The target was a Uma2 family endonuclease from Chloroflexota.

Target sequence: MLRTAPTSEIEYPESDGMPMAETDEHRIQMTDALIHPLRARYRAQGNVYVSGNLFFYYEEGNRDAVVAPDVLVVFGVSPQKRRTYKLWEEGRAPDVVFELTSRKTFETDLGRKRLIYEDLGVREYFLFDPLREYLRPPLQGFRLTDEGYYDPLKPQSLSTGEWQLESQVLGLVLHTEGPNLRLYDPETDAYLRMPEETESMLAETESMLAETESMLAETESILAETESELTKTAAALQAEREARAAAEAEIARLKALLDRNS

Starting nanobody, numbered sequentially rather than by an antibody scheme: QLQLVESGGGLVQAGGSMRLSCAASGTLSISRWGWHRQAPGKQRELVARINYIGTRYDDSVKGRFTISRDNTKNTVYLQMNSLKVEDTAVYYCAARVINPDVENPISEYWGQGTQVTVSS

Computed backbone of the complex, before any changes:
């Protein structure tokens, strides 16, 4: 890598002109299974940036000191959109990085990128091979030690033929599901929802709300009818009680008249 | 290619201070700097390390030594305060370069070392 110009004059490109994703599976895993669910998870905190396929520049003055993580999670920074991420401007390196491997990238993901993320202090680095063609096992991970080196993590093989691996930084369990890497939250005992799943749940909830509102309206109508009937019945009962009292008073009056003529 | 030129060593009395410098000649980007030391008859040991955003220190020097870097000068420093006789050693700077080459992704470079002698 070469330094070419004073730092104030250096341009930091937003792309290299090459496609960022290789397959539909790679793109869907990045966006639908990882980025969107993580954004939703951290939205309320307001200080977590989740993104991917963004040029991350880690050395001021050197535009060749760049990586483009498939997914990155940075705690303690604004979640607002960026064209590039410049470490010297933001002040924080990613806390977690995911790389989705492909035929073209798997050697770099395990070699050069791993070393860069280690030196950037990225706390956890996960690799997933959606096609299961290049990594054995297809889910791998590294966690930064106090000494500043990555320890490889040991993913757990499941009887289903899938794999899982804990993320201590995210508080989630990574679980493979065919070509997808899903994120399980043990606190809620649920997977973080993909956008498609969230849309389905919203539609079902809206339908249930409409049914509930209809039932409430019917119940209110029945209640109004019942209250009206009770009012009529109470008035009729009161009128009958008044008539009975008047008749009893007249009987007493007539009896008193009969007893005097004697 | 990268050459590391160390300076700043010498003799100092216990309780004193000294600053070591190590400049890299060349244009390569350095991902991580380290200072190591080797006392007579002992193994070389890590003293301090600095990567892109963080530092690490051996327990024996925490609070007394400070590592820093100046990327514009491609230089790393080791500020050593409250020096003890036990700090006497040859101090080496080290630089880690992460290459763009997939087959040879890492190169490590070492300086020739500078003697630090702390007298009582």
């Amino acid at each position: 890598m070469l330094r070419t110009a004073p730092t104030s004059e250096i341009e930091y490109p937003e792309s290299d002109g090459m496609p960022m994703a290789e397959t539909d599976e790679h793109r869907i895993q990045m966006t639908d299974a990882l980025i969107h669910p993580l954004r939703a998870r951290y939205r309320a905190q307001g200080n977590v940036y989740v993104s991917g396929n963004l040029f991350f520049y880690y050395e001021e003055g050197n535009r060749d000191a760049v990586v483009a993580p498939d997914v990155l999670v940075v705690f303690g920074v604004s979640p607002q959109k960026r064209r590039t991420y410049k470490l010297w401007e933001e002040g924080r390196a990613p806390d977690v990085v995911f790389e989705l491997t492909s035929r073209k990238t798997f050697e770099t993901d395990l070699g050069r990128k791993r070393l860069i993320y280690e030196d950037l202090g990225v706390r956890e680095y996960f690799l997933f091979d959606p096609l299961r063609e290049y990594l054995r096992p297809p889910l791998q991970g590294f966690r930064l030690t106090d000494e500043g080196y990555y320890d490889p993590l040991k993913p757990q093989s499941l009887s289903t033929g899938e794999w899982q691996l804990e993320s201590q930084v995210l508080g989630l369990v990574l679980h493979t599901e065919g070509p997808n890497l899903r994120l399980y939250d043990p606190e809620t005992d649920a997977y973080l929802r993909m956008p498609e799943e969230t849309e389905s749940m919203l539609a079902e909830t809206e339908s249930m709300l409409a049914e509930t509102e209809s039932m409430l309206a019917e119940t209110e109508s029945i209640l109004a009818e019942t209250e009206s009937e009770l009012t009529k019945t109470a008035a009729a009962l009161q009128a009958e009680r008044e008539a009975r009292a008047a008749a009893e008073a007249e009987i007493a009056r007539l009896k008193a008249l009969l007893d005097r003529n004697s | 290619q990268l050459q590391l030129v160390e300076s700043g060593g010498g003799l100092v009395q216990a309780g004193g201070s000294m600053r070591l410098s190590c400049a890299a000649s060349g244009t390569l980007s350095i991902s991580r700097w380290g200072w190591h030391r080797q006392a007579p008859g002992k193994q070389r040991e890590l003293v301090a390390r600095i990567n892109y955003i963080g530092t690490r220190y051996d327990d024996s020097v925490k609070g007394r030594f400070t590592i820093s870097r100046d990327n514009t000068k491609n230089t790393v420093y080791l500020q050593m305060n409250s020096l003890k006789v036990e700090d006497t050693a040859v101090y080496y700077c080290a630089a880690r370069v992460i290459n763009p080459d997939v087959e040879n992704p890492i190169s490590e470079y070492w300086g020739q070392g500078t003697q630090v002698t702390v007298s009582s």

All structures here were modelled, and all effects on binding were predicted from them rather than measured.

## Step 1: R32Y

Binder R32, in CDR1, formed a salt bridge with target D119 and rested against target Y149. It would seem that R32Y left predicted affinity far lower. The variant could not be placed reliably on the target, so its contacts were unknown. A rigid ring may have fitted poorly where a flexible chain had been.

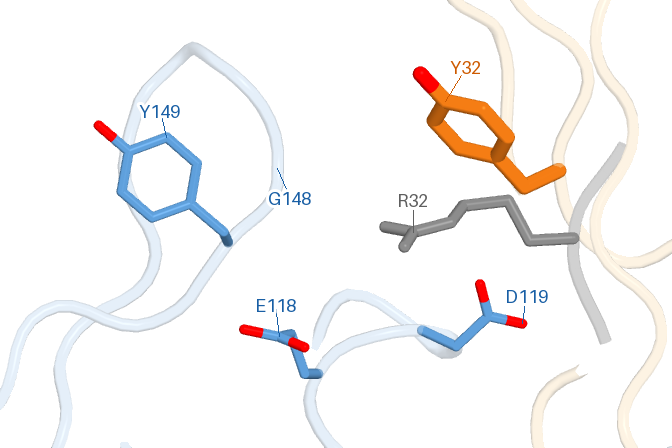
R32Y near target E118, D119 and Y149, with the old side chain gray, the new one orange and target residues blue. Dashes in these pictures mark polar contacts in a single prediction; the text goes by what most predictions agree on, which may be fewer bonds.

## Step 2: R32Q+I53M

This step replaced R32 again, along with CDR2 residue I53, which touched target L87. With R32Q+I53M, the modelled complex seemed far more loosely bound. No trustworthy arrangement emerged, and neither mutation could be blamed alone.

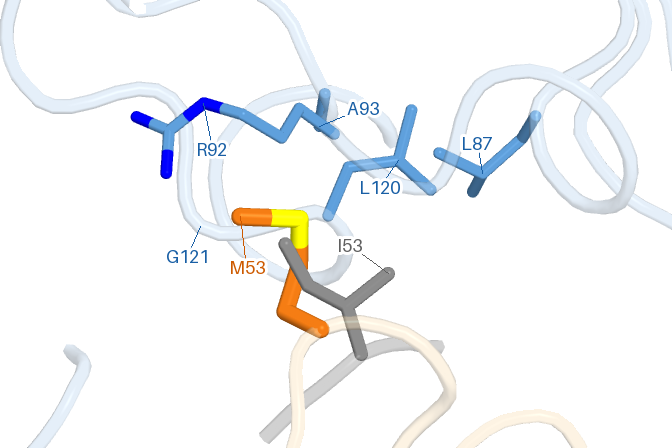
I53M near target L87, A93 and L120.

## Step 3: V102W

In CDR3, V102 only grazed target E107 and T108. The V102W variant was predicted to bind about as tightly as the starting design and was not kept. Tryptophan lay against target E107, L110 and G111, but binder R49 and N99 lost contacts, perhaps offsetting the added surface.

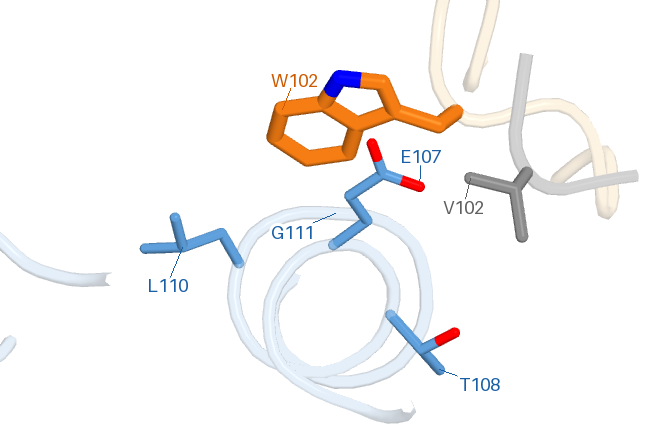
V102W near target E107, T108, L110 and G111.

## Step 4: L28V+Y52R

CDR1 residue L28 brushed target M1. CDR2 residue Y52 nestled against target Y58, D119 and L120, sharing a backbone hydrogen bond with D119. As a result of L28V+Y52R, much predicted affinity was lost. The binding geometry became uncertain. Losing the well-surrounded ring was the likelier cause, though the mutations were not separated.

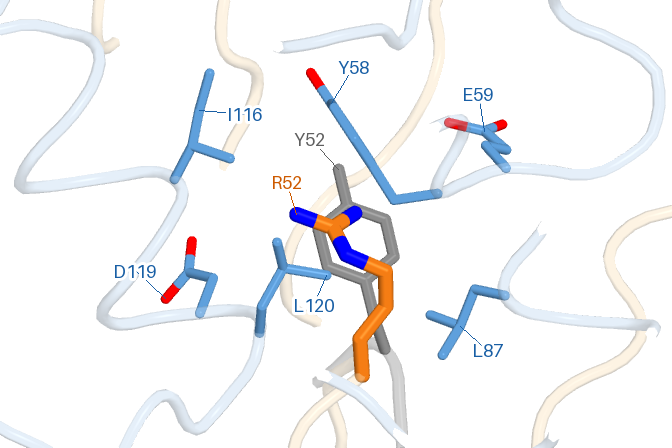
Y52R laid onto the earlier design's pose, near target Y58, D119 and L120.

## Step 5: R56Y

In CDR2, R56 lay against target E147 without forming a salt bridge. R56Y was worth a look because it greatly improved predicted binding, giving the best design so far. Tyrosine still touched E147, while binder R32 gained packing against target D119 and binder N51 lost its hydrogen bond to that residue's backbone. A flat ring probably covered the target loop better, although the contacts did not explain so large a gain.

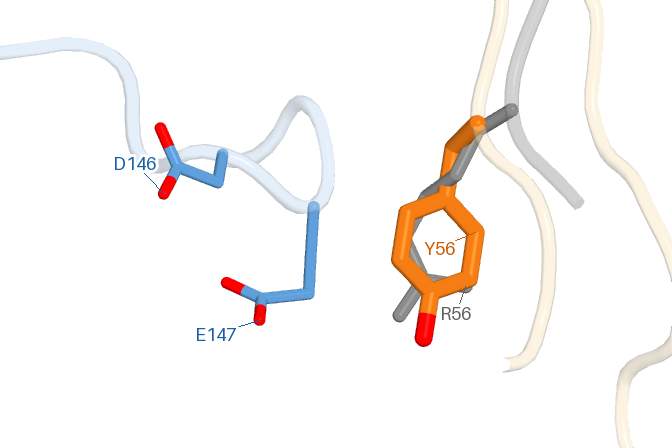
R56Y beside target D146 and E147.

## Step 6: Y52V+I106M

Binder Y52 sat against target Y58, D119 and L120, and I106 in CDR3 touched target L115. It would seem that Y52V+I106M left computed affinity far below that of the R56Y design. No dependable placement was found. Valine may have been too short to replace the ring, but this step alone could not assign the loss.

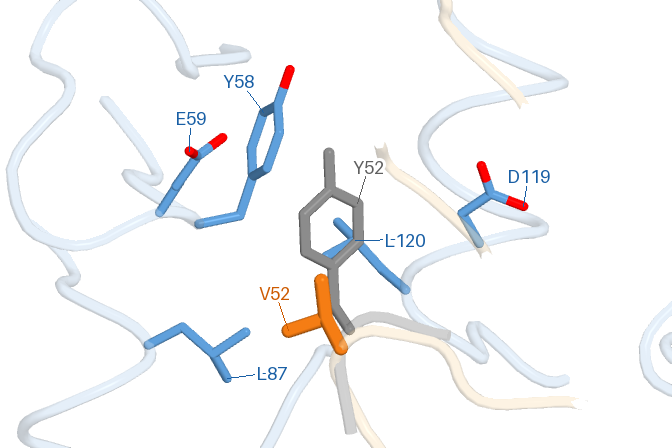
Y52V near target Y58, D119 and L120.

## Step 7: I53V+T55A

In CDR2, I53 touched target L87, while T55 had no lasting contact with the target. With I53V+T55A, the modelled complex seemed more tightly bound, and both mutations joined R56Y in the best design so far. V53 now met target L120, A55 still had no regular partner, and binder R32 lost a hydrogen bond to the backbone of target G148. Smaller side chains may have let CDR2 settle more comfortably, but the credit belonged to the pair.

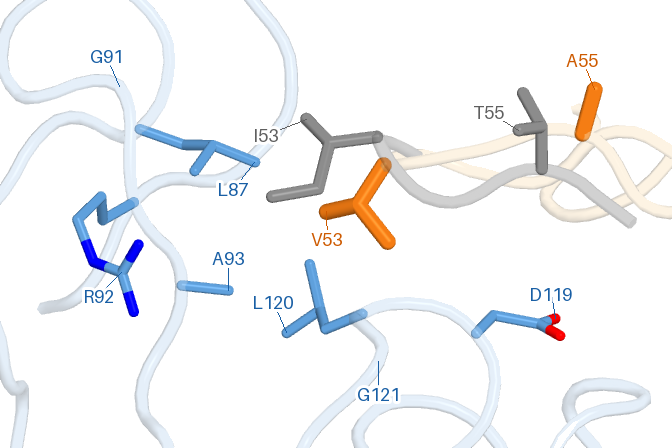
I53V+T55A with target L87, D119, L120 and G121.

## Step 8: Y52E

This time binder Y52, still against target Y58, D119 and L120, was changed alone. The Y52E variant was predicted to bind far less tightly than the best design so far. Its position on the target was unresolved. Glutamate removed the aromatic surface and probably brought a negative charge close to D119, and either could have hurt.

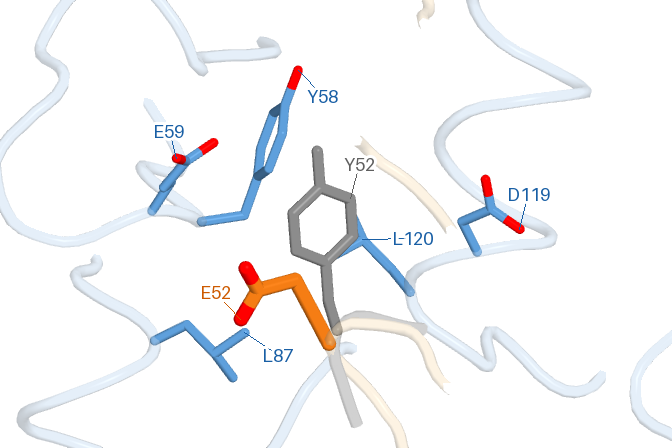
Y52E laid onto the earlier design's pose, near target Y58, E59, D119 and L120.

## Step 9: V102W

In the best design so far, binder V102 rested against target E107. As a result of V102W, predicted affinity was neither clearly gained nor lost, so valine stayed. Tryptophan simply touched the same residue. As in step 3, extra bulk brought no net benefit, suggesting a tolerant position at the interface's edge.

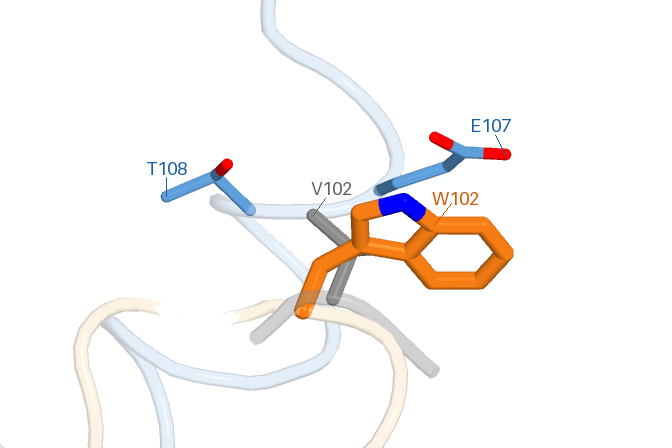
V102W beside target E107 and T108.

## Step 10: Y56K

Binder Y56 by now lay along target D146, E147 and G148. Y56K merited a look because it impaired predicted binding. Lysine hydrogen-bonded to the D146 backbone but lacked the ring's broad contact. Binder R49 also let go of target Y149, although binder R32 and N71 gained contacts. Covering this acidic loop apparently mattered more than offering it a positive charge.

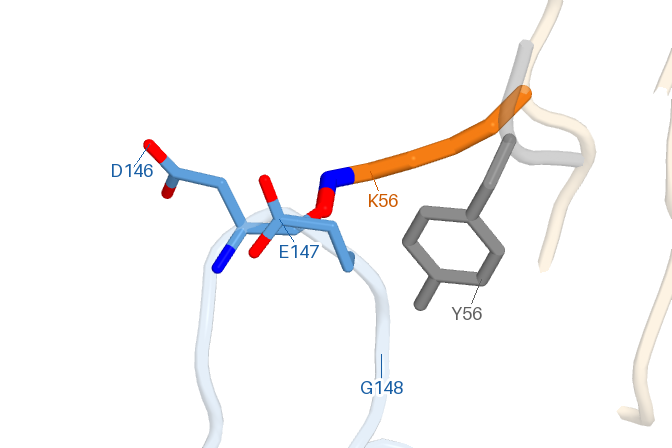
Y56K beside target D146, E147 and G148.

## Step 11: R32H

Binder R32 formed salt bridges with target E118 and D119 in the best design so far. It would seem that R32H left predicted affinity far lower. The modelled complex was too uncertain for its contacts to be read. Like tyrosine, histidine introduced a ring, which may have been hard to accommodate beside the target helix.

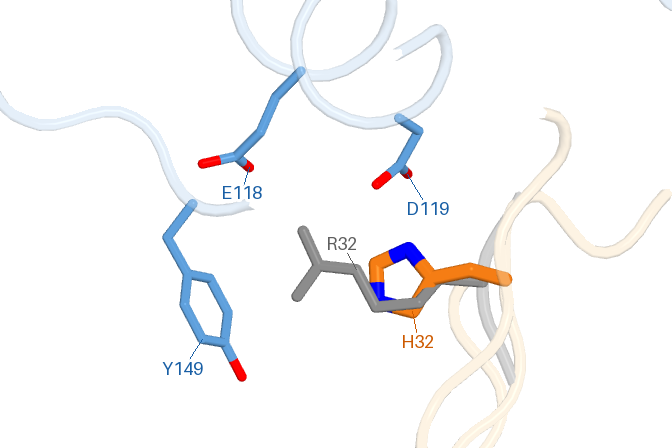
R32H laid onto the earlier design's pose, near target E118, D119 and Y149.

## Step 12: Y52F+R96H

Binder Y52 touched target Y58, D119 and L120. R96, in CDR3, leaned on target L115 and formed salt bridges with target E118 and D119. With Y52F+R96H, the modelled complex seemed more loosely bound.

The binder shifted. F52 met target L87 and L120 and no longer made the backbone hydrogen bond, while H96 touched and hydrogen-bonded to D119. Binder S29 and R49 lost hydrogen bonds to target E59 and Y149, respectively. The missing salt bridges, the missing hydroxyl or both could have been responsible.

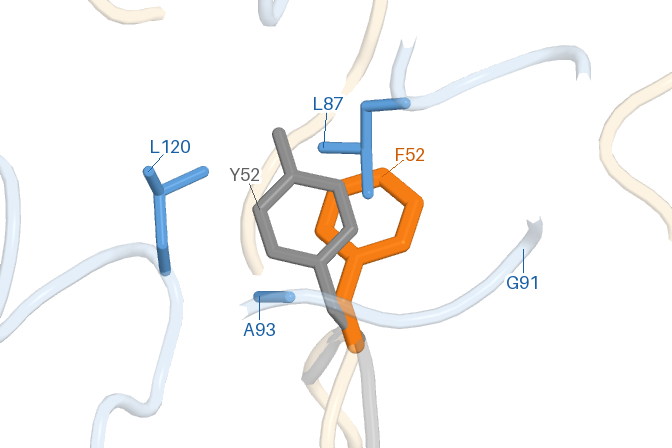
Y52F, with the old binder laid onto the new pose, near target L87, A93 and L120.

## Step 13: R32G+I98V

Binder R32 paired with target E118 and D119, and I98 in CDR3 lay against target R112, L115 and I116. The R32G+I98V variant was predicted to bind about as tightly as the best design so far and was not kept.

G32 scarcely reached D119, and V98 retained R112 and I116. Binder Y52 gained packing and a hydrogen bond with target E59, and binder R96 gained packing against D119, possibly compensating. The salt bridges from R32 thus looked dispensable here, suggesting that the earlier losses at this position owed more to what was introduced.

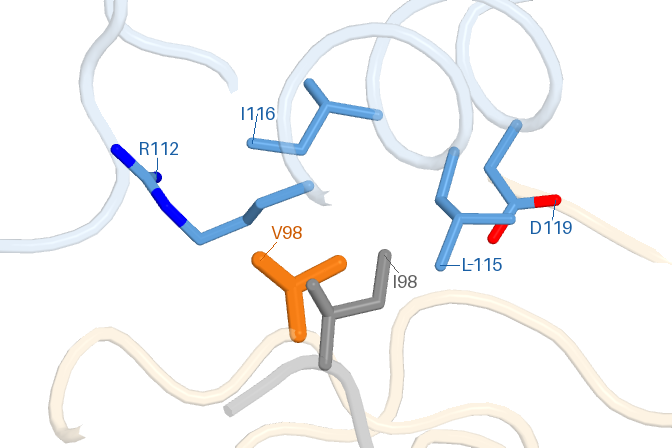
I98V near target R112, L115 and I116.

## Step 14: Y56Q

Binder Y56 covered target D146, E147 and G148. As a result of Y56Q, predicted affinity was lost. Glutamine, like lysine, exchanged that packing for a hydrogen bond to the D146 backbone. Both neutral and positive flexible chains had now fallen short, pointing to the value of the ring.

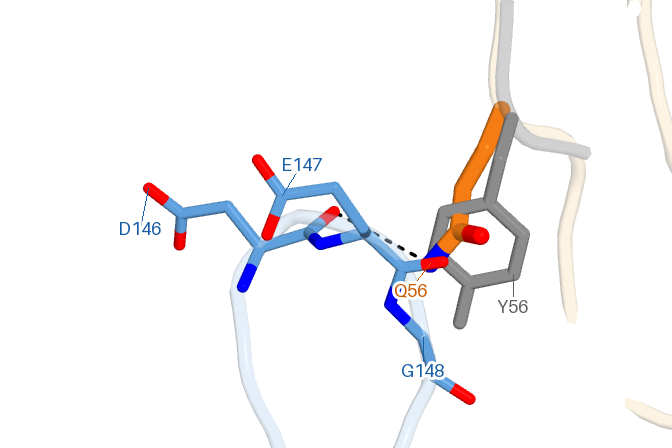
Y56Q beside target D146, E147 and G148.

## Step 15: I106M

Binder I106 touched target L115. I106M deserved a look because it improved predicted binding, and it was carried forward. Methionine kept the L115 contact, binder P105 gained one with target R112, and binder R32 lost its salt bridge with target D119. The unbranched side chain may have let CDR3 fit the helix more closely. This result also implicated Y52V in the loss at step 6, though the background differed.

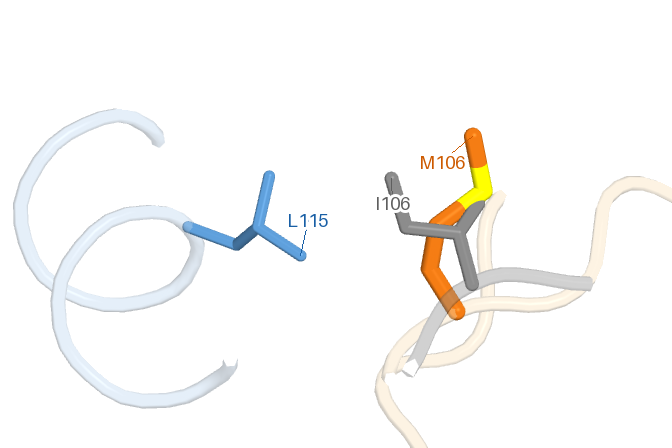
I106M beside target L115.

## The resulting design

The best design overall carried I53V+T55A+R56Y+I106M. It was predicted to bind far more tightly than the start, with a confidently modelled interface.

Final sequence: QLQLVESGGGLVQAGGSMRLSCAASGTLSISRWGWHRQAPGKQRELVARINYVGAYYDDSVKGRFTISRDNTKNTVYLQMNSLKVEDTAVYYCAARVINPDVENPMSEYWGQGTQVTVSS

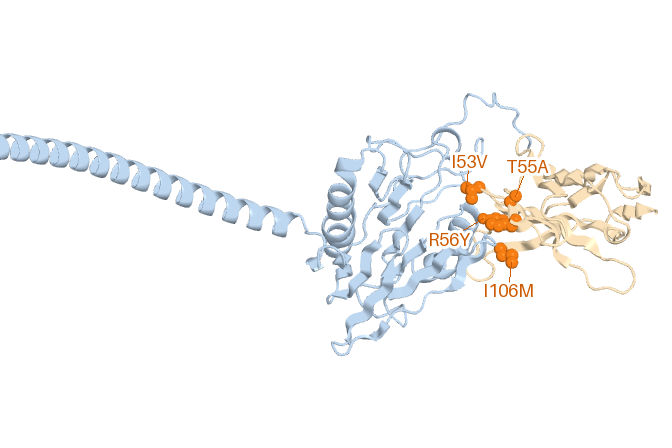
The whole final complex, with the target pale blue, the binder pale orange and the side chains of I53V+T55A+R56Y+I106M as orange spheres.

The predictions favored a binder that surrounded target D119, with hydrogen bonds from S31, N51 and the Y52 backbone, and salt bridges from R96 to both D119 and target E118. They also favored tyrosine at binder position 52, against target Y58, E59 and L120, and at position 56, along the target loop from D146 to G148. In CDR3, nonpolar I98, P105 and M106 covered the helix around target L115, with methionine preferred to isoleucine at 106. Small side chains at binder positions 53 and 55 helped as a pair, whereas tryptophan at 102 added nothing.

The predictions argued against arginine, lysine or glutamine at binder position 56 and against rings at 32, although glycine there was tolerated alongside I98V. They also favored leaving binder Y52 and R96 in place: every variant that replaced either fared worse, though only Y52E was tested alone.